A nanobody against a fungal DUF3253 protein

The target is a DUF3253 domain-containing protein from the leotiomyceta fungi, and the sequence used may be just one domain of it. The site runs along a helix near the N terminus and takes in the following loop, a second helical patch and a few residues from later in the chain.

Target sequence: MPLTDPQRPIVLAHTQRLLSTRDYPKTICPSEVARAFSAAELQMLNARSWRDAMEHVREVLWELREEGKVEILQRGEVLGDDVGLGDVRGPIRVRGKKED

Starting nanobody: QVQLQESGGGLVQPGGSLRLSCSASGSISGINIVGWYRQALGKQRELVANIYAEDVTLYIDSVKGRFTISRDNAKNMVYLQMNSLKPEDTAVYFCNADAVLSRSTAKAYDYWGQGTQVTVSS

The two are predicted to dock like this:
């Protein structure tokens, strides 16, 4: 389910806030972002629960990777650039890129 | 490095109006959220309204139709227009912002103002 223009700022804001809680090379789980939405935010996301919002979170994470701002990891290894959102299976972790 | 300052609080009769202002200063690359929270005596701080990027707004049910959040990006100002005030709106109101400090980072940090008192009383 693609993010709409009104939904994207909400998901991005929570994602960027949670990323600030971990210094490189520590990671976050996408579910931590989704669990941070308030009930009112979930309504705006057309989500009945944080689980329904997980696809929205993953979309934002791949957008941030395309912008060079995060790394997405699986089993401790950074995913190759050729692995898209539709290709990934199983749990992932995310971290901000190392800053100069 | 970012400082938020609220103004516009005061004493008002039920049914009255107030406009709160929040100014931001410091080195800011962008703002993801600005919001107003309130804390009544003996209670926990609660969200009142948020304004996100692209002027997406969100309000808690108890203030919908009475309060309006808006911003003026040219002035780095956010406002909360409070109409039809009720005694239960009495609280200290805090401005909160999540700000991105550099275009190169995925991280946003939150900042809080010191609060402004709103009292709605006969």
């Amino acid at each position: 389910m693609p993010l709409t223009d009104p939904q994207r700022p909400i998901v991005l804001a929570h994602t960027q806030r949670l990323l600030s809680t971990r210094d490189y090379p520590k990671t976050i789980c996408p579910s931590e972002v989704a669990r941070a939405f308030s009930a009112a935010e979930l309504q705006m996301l057309n989500a009945r629960s944080w689980r329904d919002a997980m696809e929205h979170v993953r979309e934002v994470l791949w957008e941030l990777r395309e912008e060079g701002k995060v790394e997405i990891l699986q089993r401790g290894e950074v995913l190759g650039d050729d692995v898209g959102l539709g290709d990934v299976r199983g749990p992932i972790r995310v971290r901000g890129k190392k800053e100069d | 490095q970012v400082q938020l300052q609220e103004s516009g609080g005061g004493l008002v009769q039920p049914g009255g109006s107030l406009r709160l202002s929040c100014s931001a200063s410091g080195s800011i690359s962008g703002i993801n959220i600005v919001g107003w929270y309130r804390q009544a005596l003996g209670k926990q701080r609660e969200l009142v309204a948020n304004i996100y990027a692209e002027d997406v707004t969100l309000y808690i049910d108890s203030v919908k139709g009475r309060f309006t959040i808006s911003r003026d990006n040219a002035k780095n100002m956010v406002y909360l227009q409070m109409n039809s005030l009720k005694p239960e709106d009495t609280a200290v109101y805090f401005c909160n912002a999540d700000a991105v400090l550099s275009r190169s980072t995925a991280k946003a940090y939150d900042y809080w103002g010191q609060g402004t008192q709103v009292t709605v009383s006969s």

Numbering is sequential along each chain, with no antibody scheme applied. The nanobody's CDR2 lies over target Pro6, Pro9 and Ile10 and the patch of Ala40, Glu41 and Met44. CDR1 meets target Ala13 and Gln16, while CDR3 covers Gln16 to Arg22 and reaches Lys69 and Glu99. However plausible they look, all the structures and binding effects here are computed, not measured. Each mutant is made from the running best and compared with it, and every change named is in the binder.

We begin with I33M in CDR1, where the isoleucine packs on target Ala13. The change is predicted to make the nanobody bind better, and it is carried forward. Methionine rests on the same alanine, so the contacts don't explain the gain, though a longer, unbranched side chain may settle more easily against the helix.

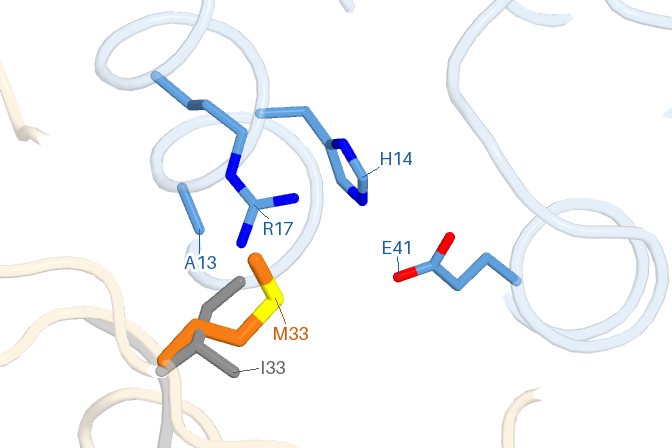
I33M near target Ala13, His14, Arg17 and Glu41, with the old side chain gray, the new one orange and target residues blue. Here and below, any dashes link polar atoms that lie close in one sampled model; a bond that most other predictions lack is treated as absent in the text.

In M33R+Y52V+A108S, binder Met33 starts on target Ala13, and binder Tyr52 packs on target Pro9 and Ile10 and hydrogen-bonds to Glu41. Binder Ala108 lies against target Gln16, its backbone bonding to Gln16 and Ser20. Together the changes sharply decrease predicted affinity, and no reliable complex emerges. Losing the tyrosine's ring and hydroxyl could be responsible, as could putting an arginine near target Arg17.

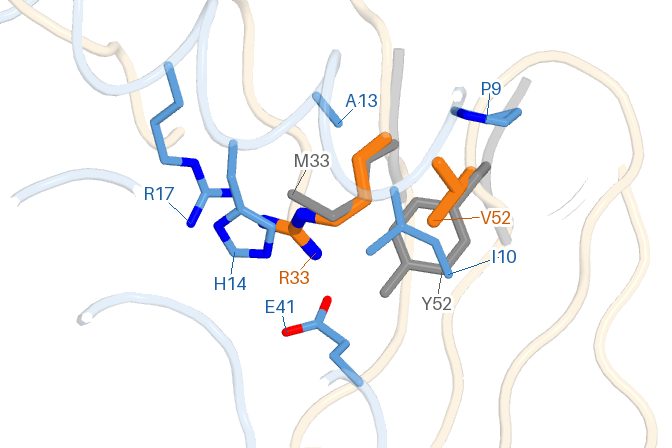
Y52V and M33R laid onto the earlier design's pose, with target Pro9, Ile10, Ala13, His14, Arg17 and Glu41.

N50W replaces a CDR2 asparagine that only grazes target Glu41. According to the prediction, this mutant binds far worse than the running best. It has no dependable pose to inspect, but I suspect there is no room for an indole. A residue that makes little contact need not have free space around it.

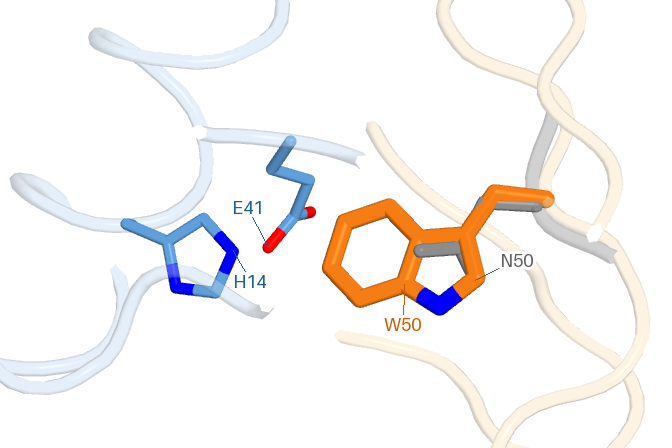
N50W laid onto the earlier design's pose, with target His14 and Glu41.

Y52W+T105I changes the tyrosine on target Pro9, Ile10 and Glu41, along with a CDR3 threonine that hydrogen-bonds to target Glu99. The modelled mutant performs far worse than the running best and cannot be placed with confidence. Both changes remove a hydroxyl from beside a glutamate, and either might be costly.

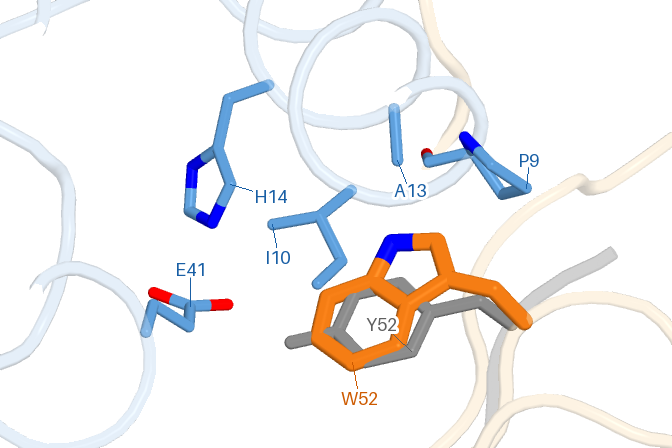
Y52W laid onto the earlier design's pose, with target Pro9, Ile10, Ala13, His14 and Glu41.

A53L+L58F enlarges binder Ala53, now just brushing target Pro9, and binder Leu58, which packs on target Ala40, Glu41 and Met44. The pair is predicted to make binding much worse, and the pose is again uncertain. Both replacements are hydrophobic, so crowding seems likelier than mismatched chemistry, though I can't say at which position.

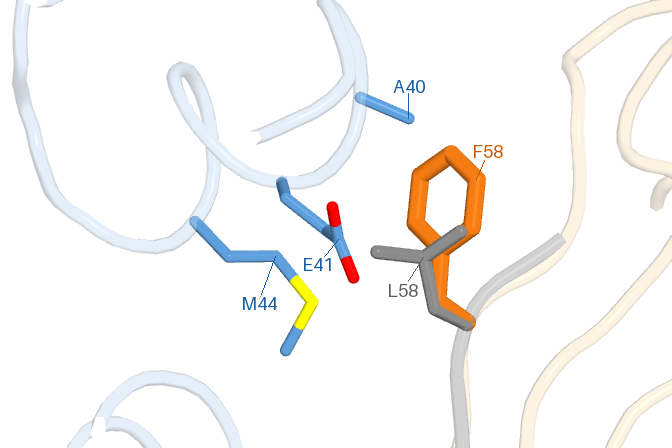
L58F laid onto the earlier design's pose, with target Ala40, Glu41 and Met44.

M33E+A53R+D98S alters the methionine on target Ala13, the alanine beside target Pro9, and a CDR3 aspartate that packs and forms a salt bridge with target Arg17. These changes greatly decrease computed affinity, leaving no trustworthy pose. They put charges against nonpolar surface while removing an existing charge pair, and any of that could contribute.

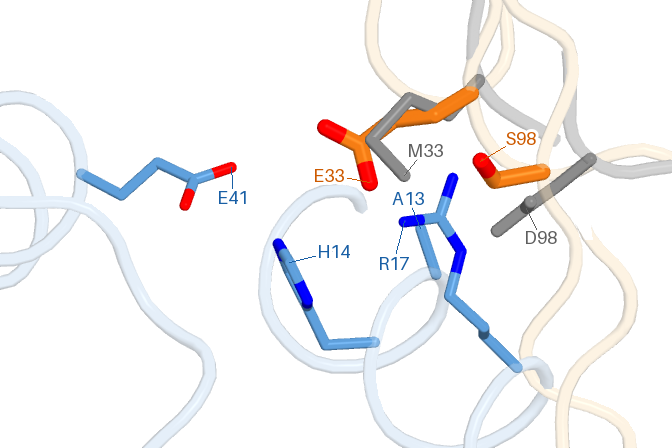
M33E and D98S laid onto the earlier design's pose, with target Ala13, His14, Arg17 and Glu41.

A53T+A106V returns to the alanine beside target Pro9 and adds a change at binder Ala106, which touches target Lys69 and bonds through its backbone to Gln16. The prediction has this mutant binding better, so it becomes the running best. Binder Thr53 now packs on target Pro9, and binder Val56 picks up contact with target Ile10. Binder Val106 keeps the backbone bond and nestles among target Leu19, Leu64, Lys69 and Val70. Filling that mostly hydrophobic pocket is an attractive explanation, but neither change is tested alone.

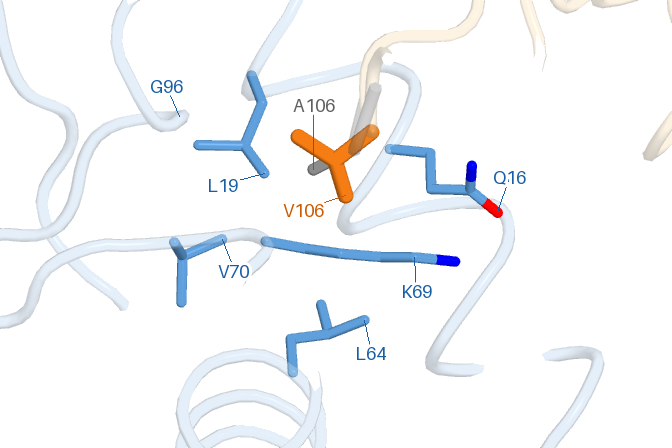
A106V with target Gln16, Leu19, Leu64, Lys69, Val70 and Gly96.

V100I+T105S+D110E makes conservative changes in CDR3. Binder Val100 hardly reaches target Gln16, binder Thr105 packs and hydrogen-bonds with target Glu99, and binder Asp110 lies against target Arg17. In the model this mutant performs better than the running best, and all three changes are kept. The isoleucine remains peripheral, the serine retains the hydrogen bond without the packing, and binder Val56 loses a contact with target Pro9. The longer glutamate forms a salt bridge with Arg17, which may help, although the gain can only be assigned to the set.

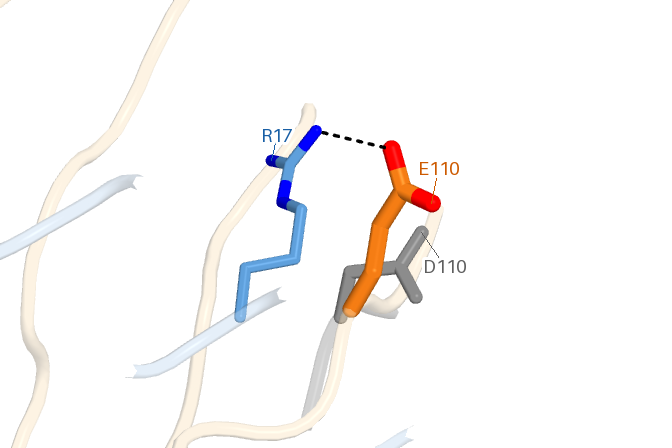
D110E with target Arg17.

D98F+S105T replaces the aspartate paired with target Arg17 and restores threonine in place of the serine bonded to target Glu99. This is predicted to make the nanobody bind worse. The threonine regains its packing and binder Val106 adds contact with target Gln16, but the phenylalanine can only lie against Arg17, without a salt bridge. Binder Asn96 loses a hydrogen bond to that arginine, binder Glu110 stops packing on it, and binder Met33 loses a contact with target His14. Disruption around the arginine is the likely cost.

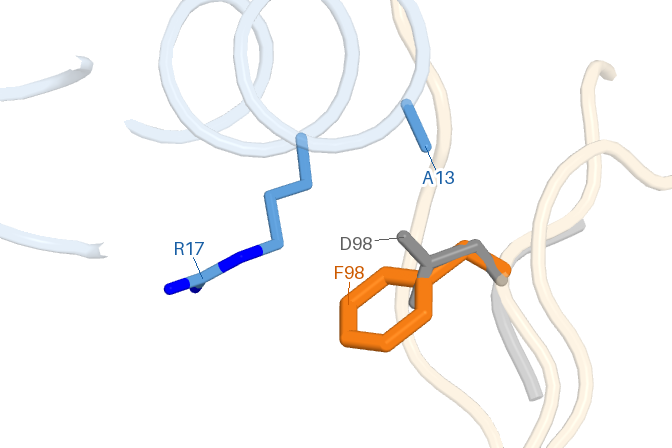
D98F with target Ala13 and Arg17.

E110N takes the charge off the glutamate that packs and pairs with target Arg17. The change leaves predicted affinity about the same, and the running best keeps Glu110. Asparagine still packs on the arginine but makes no salt bridge. That bridge therefore looks dispensable, which is reason to doubt that it explains the earlier gain.

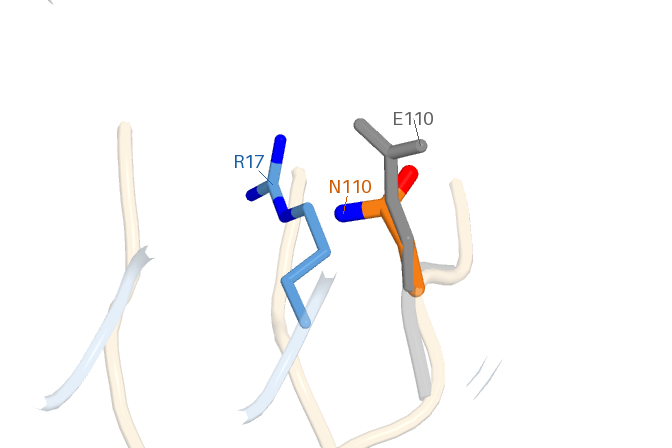
E110N with target Arg17.

In V56L+N96G+A108P, binder Val56 starts on target Pro6 and Ile10, binder Asn96 bonds to target Arg17, and binder Ala108 makes its backbone bonds to target Gln16 and Ser20. By prediction, the mutant binds far worse than the running best, with no convincing pose. Proline is a natural suspect, since it lacks a backbone NH and restricts the loop's shape, but the other changes may share the blame.

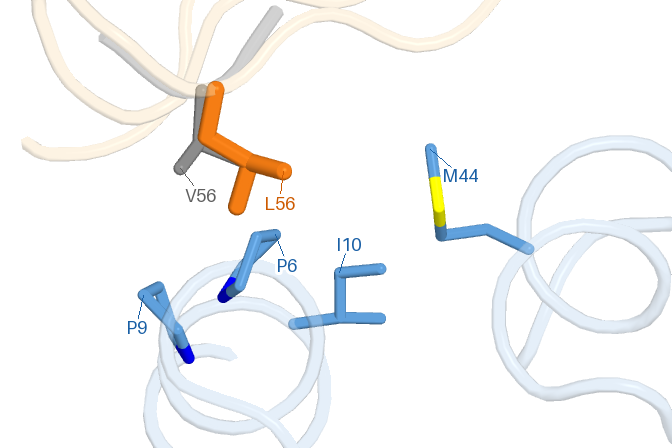
V56L with target Pro6, Pro9, Ile10 and Met44.

N50G+S105Y changes the asparagine at the edge of target Glu41 and the serine bonded to target Glu99. The modelled mutant performs worse than the running best. Glycine makes no lasting contact, while the tyrosine packs on Glu99 and bonds to the backbone of target Asp100 instead. Binder Tyr52 gains target Ala13, but binder Met33 loses target His14 and binder Leu58 loses target Ala40. Those shifts suggest that the asparagine may support its neighbours, although the new tyrosine could also be responsible.

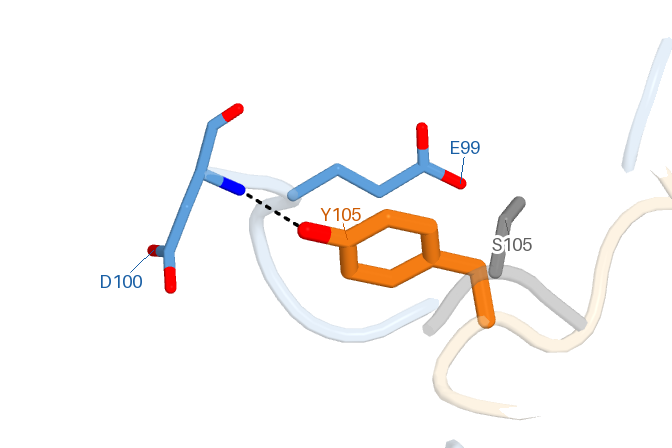
S105Y with target Glu99 and Asp100.

D98E adds one methylene to the aspartate paired with target Arg17. It is predicted to make binding worse. The glutamate packs on target Ala13 and Arg17 but forms no salt bridge. Binder Met33 loses target Ala13 and His14, and binder Asn96 loses its bond to Arg17, which a new salt bridge between binder Lys107 and target Asp23 does not offset. Charge alone seems insufficient here: the short aspartate apparently puts its carboxylate in place without displacing its neighbours.

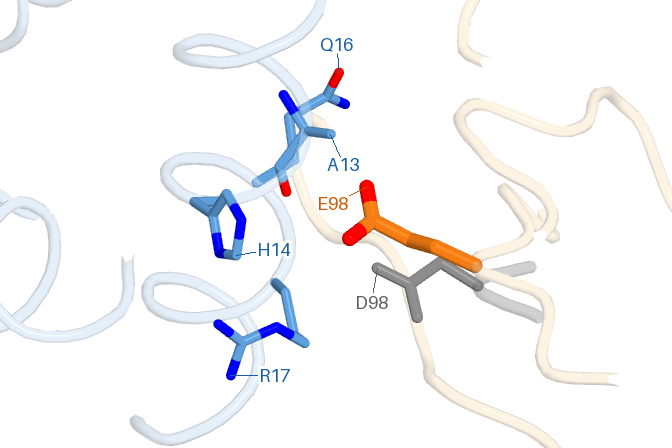
D98E with target Ala13, His14, Gln16 and Arg17.

V56I+E110D enlarges the valine on target Pro6 and Ile10 and shortens the glutamate paired with target Arg17. The combination decreases computed affinity. The isoleucine trades Ile10 for target Pro9, binder Thr53 comes off that proline, and the aspartate touches Arg17 without a salt bridge. Since asparagine at 110 does without the bridge, I lean toward disturbed CDR2 packing as the cause.

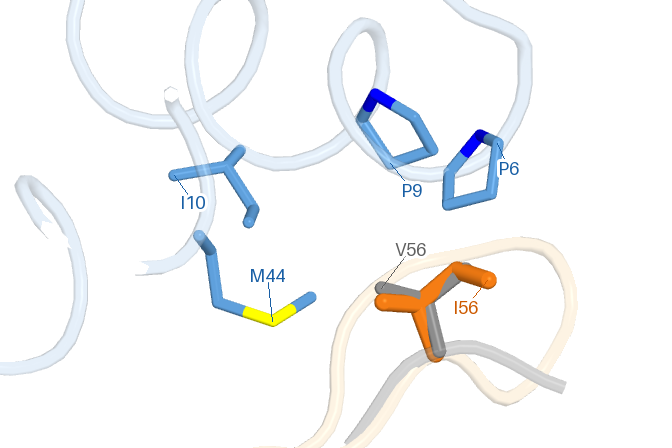
V56I with target Pro6, Pro9, Ile10 and Met44.

N32G removes a CDR1 side chain that hydrogen-bonds to target Gln16. According to the prediction, the mutant binds about as well as the running best, which stays unchanged. Glycine has no stable contact with the target, so the bond seems to be worth little, perhaps because water can take its place.

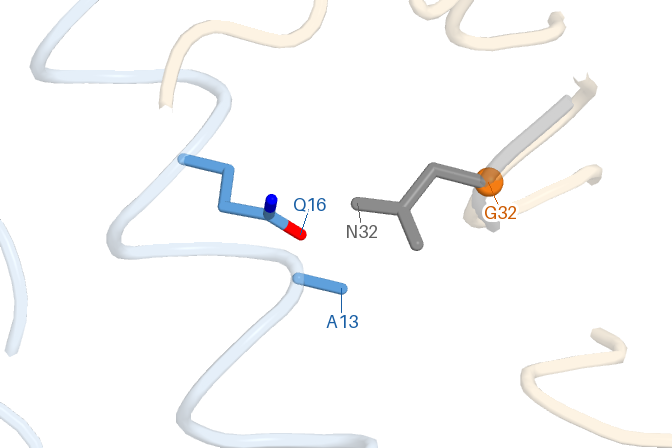
N32G with target Ala13 and Gln16.

T57F+Y109H+E110D involves binder Thr57, which skims target Met44, binder Tyr109, which packs on target Ser20, and the glutamate paired with target Arg17. This mutant is expected to perform worse than the running best. Phenylalanine gets no better hold on Met44, histidine still packs on Ser20, and aspartate again touches Arg17 without the salt bridge. That is the only evident loss, and it was tolerated with asparagine, so the contacts leave the decline unexplained.

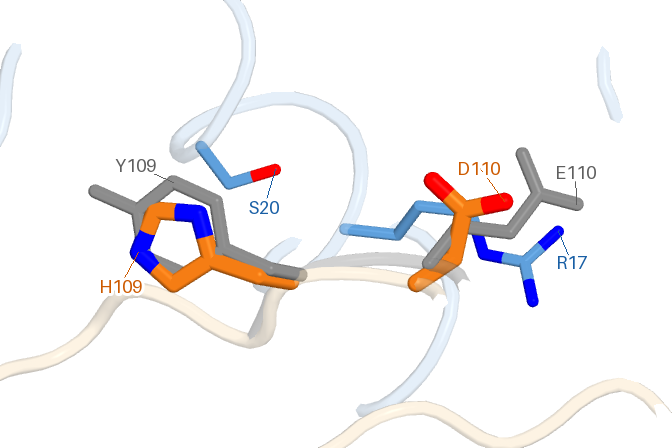
E110D and Y109H with target Arg17 and Ser20.

Y52W+L58V+Y109T changes the tyrosine on target Pro9, Ile10 and Glu41, the leucine on target Ala40, Glu41 and Met44, and the tyrosine on target Ser20. Together they are predicted to make the nanobody bind far worse. Tryptophan keeps the packing but not the hydrogen bond to Glu41, valine reaches only Ala40, and threonine scarcely meets Ser20. Binder Met33 and Thr53 also lose their hold on the first helix. The damage is probably spread over several positions.

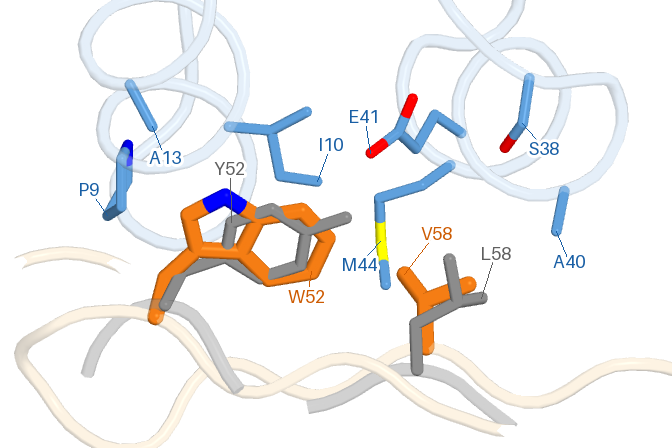
Y52W and L58V with target Pro9, Ile10, Ala13, Ser38, Ala40, Glu41 and Met44.

Y52R changes only the tyrosine that packs on target Pro9, Ile10 and Glu41 and hydrogen-bonds to the glutamate. It causes a large decrease in predicted affinity. Arginine still touches Pro9 and Ile10 and even forms a salt bridge with Glu41. Around it, however, binder Met33 loses target His14, binder Thr53 loses target Pro9, and binder Val56 shifts from Ile10 to Pro9. A flexible, charged chain seems a poor substitute for a flat ring that organizes the local packing. With the valine and tryptophan mutants, this suggests that both the ring's shape and its hydroxyl matter.

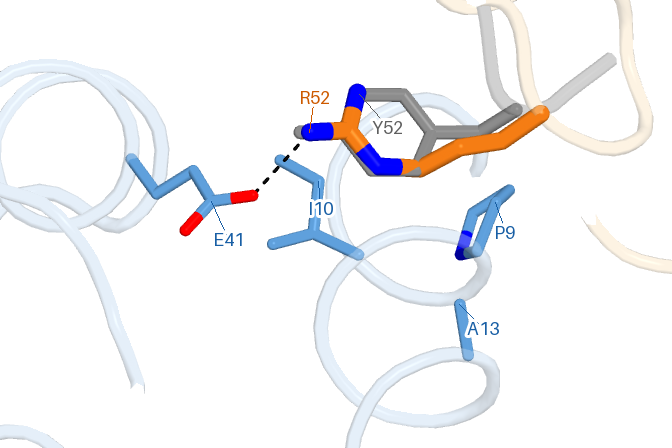
Y52R with target Pro9, Ile10, Ala13 and Glu41.

N32Y+N96W+V106R replaces the asparagines bonded to target Gln16 and Arg17, respectively, and the valine among target Leu19, Leu64, Lys69 and Val70. The prediction has this mutant binding far worse than the running best. The tyrosine packs on Gln16, but the tryptophan only brushes Arg17. The new arginine leaves the pocket, loses the backbone bond and just grazes target Gln16 and Ser20, while binder Lys107 lets go of target Leu19, Ser20 and Arg22. A long, charged residue probably unseats this stretch of CDR3, though the bulky aromatics may contribute.

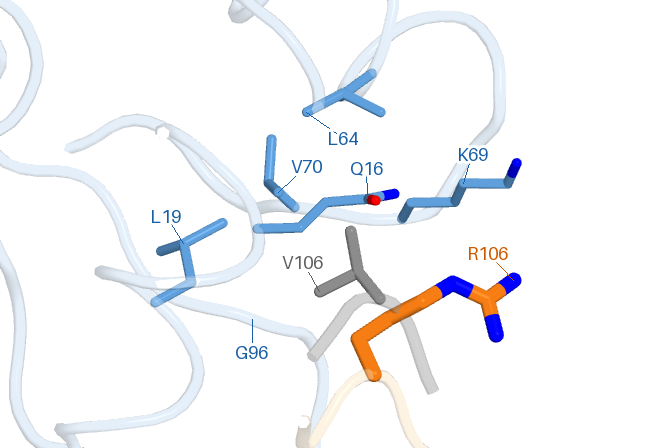
V106R with target Gln16, Leu19, Leu64, Lys69, Val70 and Gly96.

The best design overall carries I33M+A53T+V100I+T105S+A106V+D110E. It is predicted to bind far better than the starting nanobody, and its interface is modelled with confidence.

Final sequence: QVQLQESGGGLVQPGGSLRLSCSASGSISGINMVGWYRQALGKQRELVANIYTEDVTLYIDSVKGRFTISRDNAKNMVYLQMNSLKPEDTAVYFCNADAILSRSSVKAYEYWGQGTQVTVSS

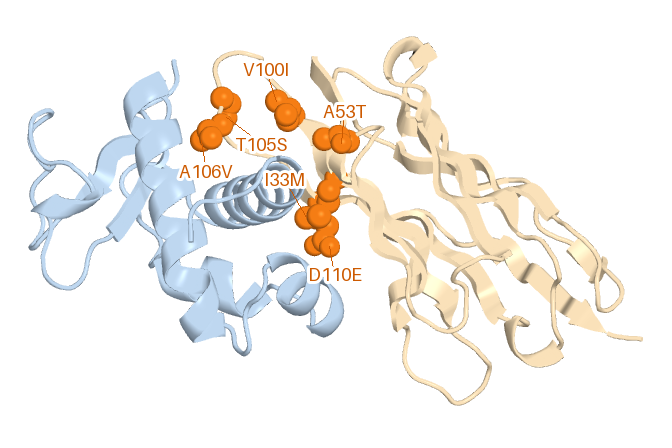
The whole final complex, with the target pale blue, the binder pale orange and the side chains that differ from the start as orange spheres.

For this target, the predictions favor a close fit along the first helix, with only modest increases in size. The clearest preferences, each backed by a single change, are binder Tyr52 between target Pro9, Ile10 and Glu41, binder Asp98 against target Arg17, and binder Met33 over target Ala13. On evidence from combined changes, they also favor Thr53, Val56 and Leu58 around the binder's Tyr52, and a compact hydrophobic residue such as Val106 in the pocket of target Leu19, Leu64, Lys69 and Val70.

The rest of the binder's CDR3 appears best served by Asn96 bonded to target Arg17, a small hydroxyl at 105 for target Glu99, Lys107 and Tyr109 packed on target Ser20, and an alanine at 108 whose backbone can bond to target Gln16 and Ser20. The side chain at binder position 32 and the charge at 110 look optional. The predictions argue against tryptophan at 50, arginine at 52 and a longer acid at 98, and less firmly against charges at 33, 53 or 106, proline at 108, and larger residues at 56 or 58. A new salt bridge is unlikely to pay if it disturbs the packing around it.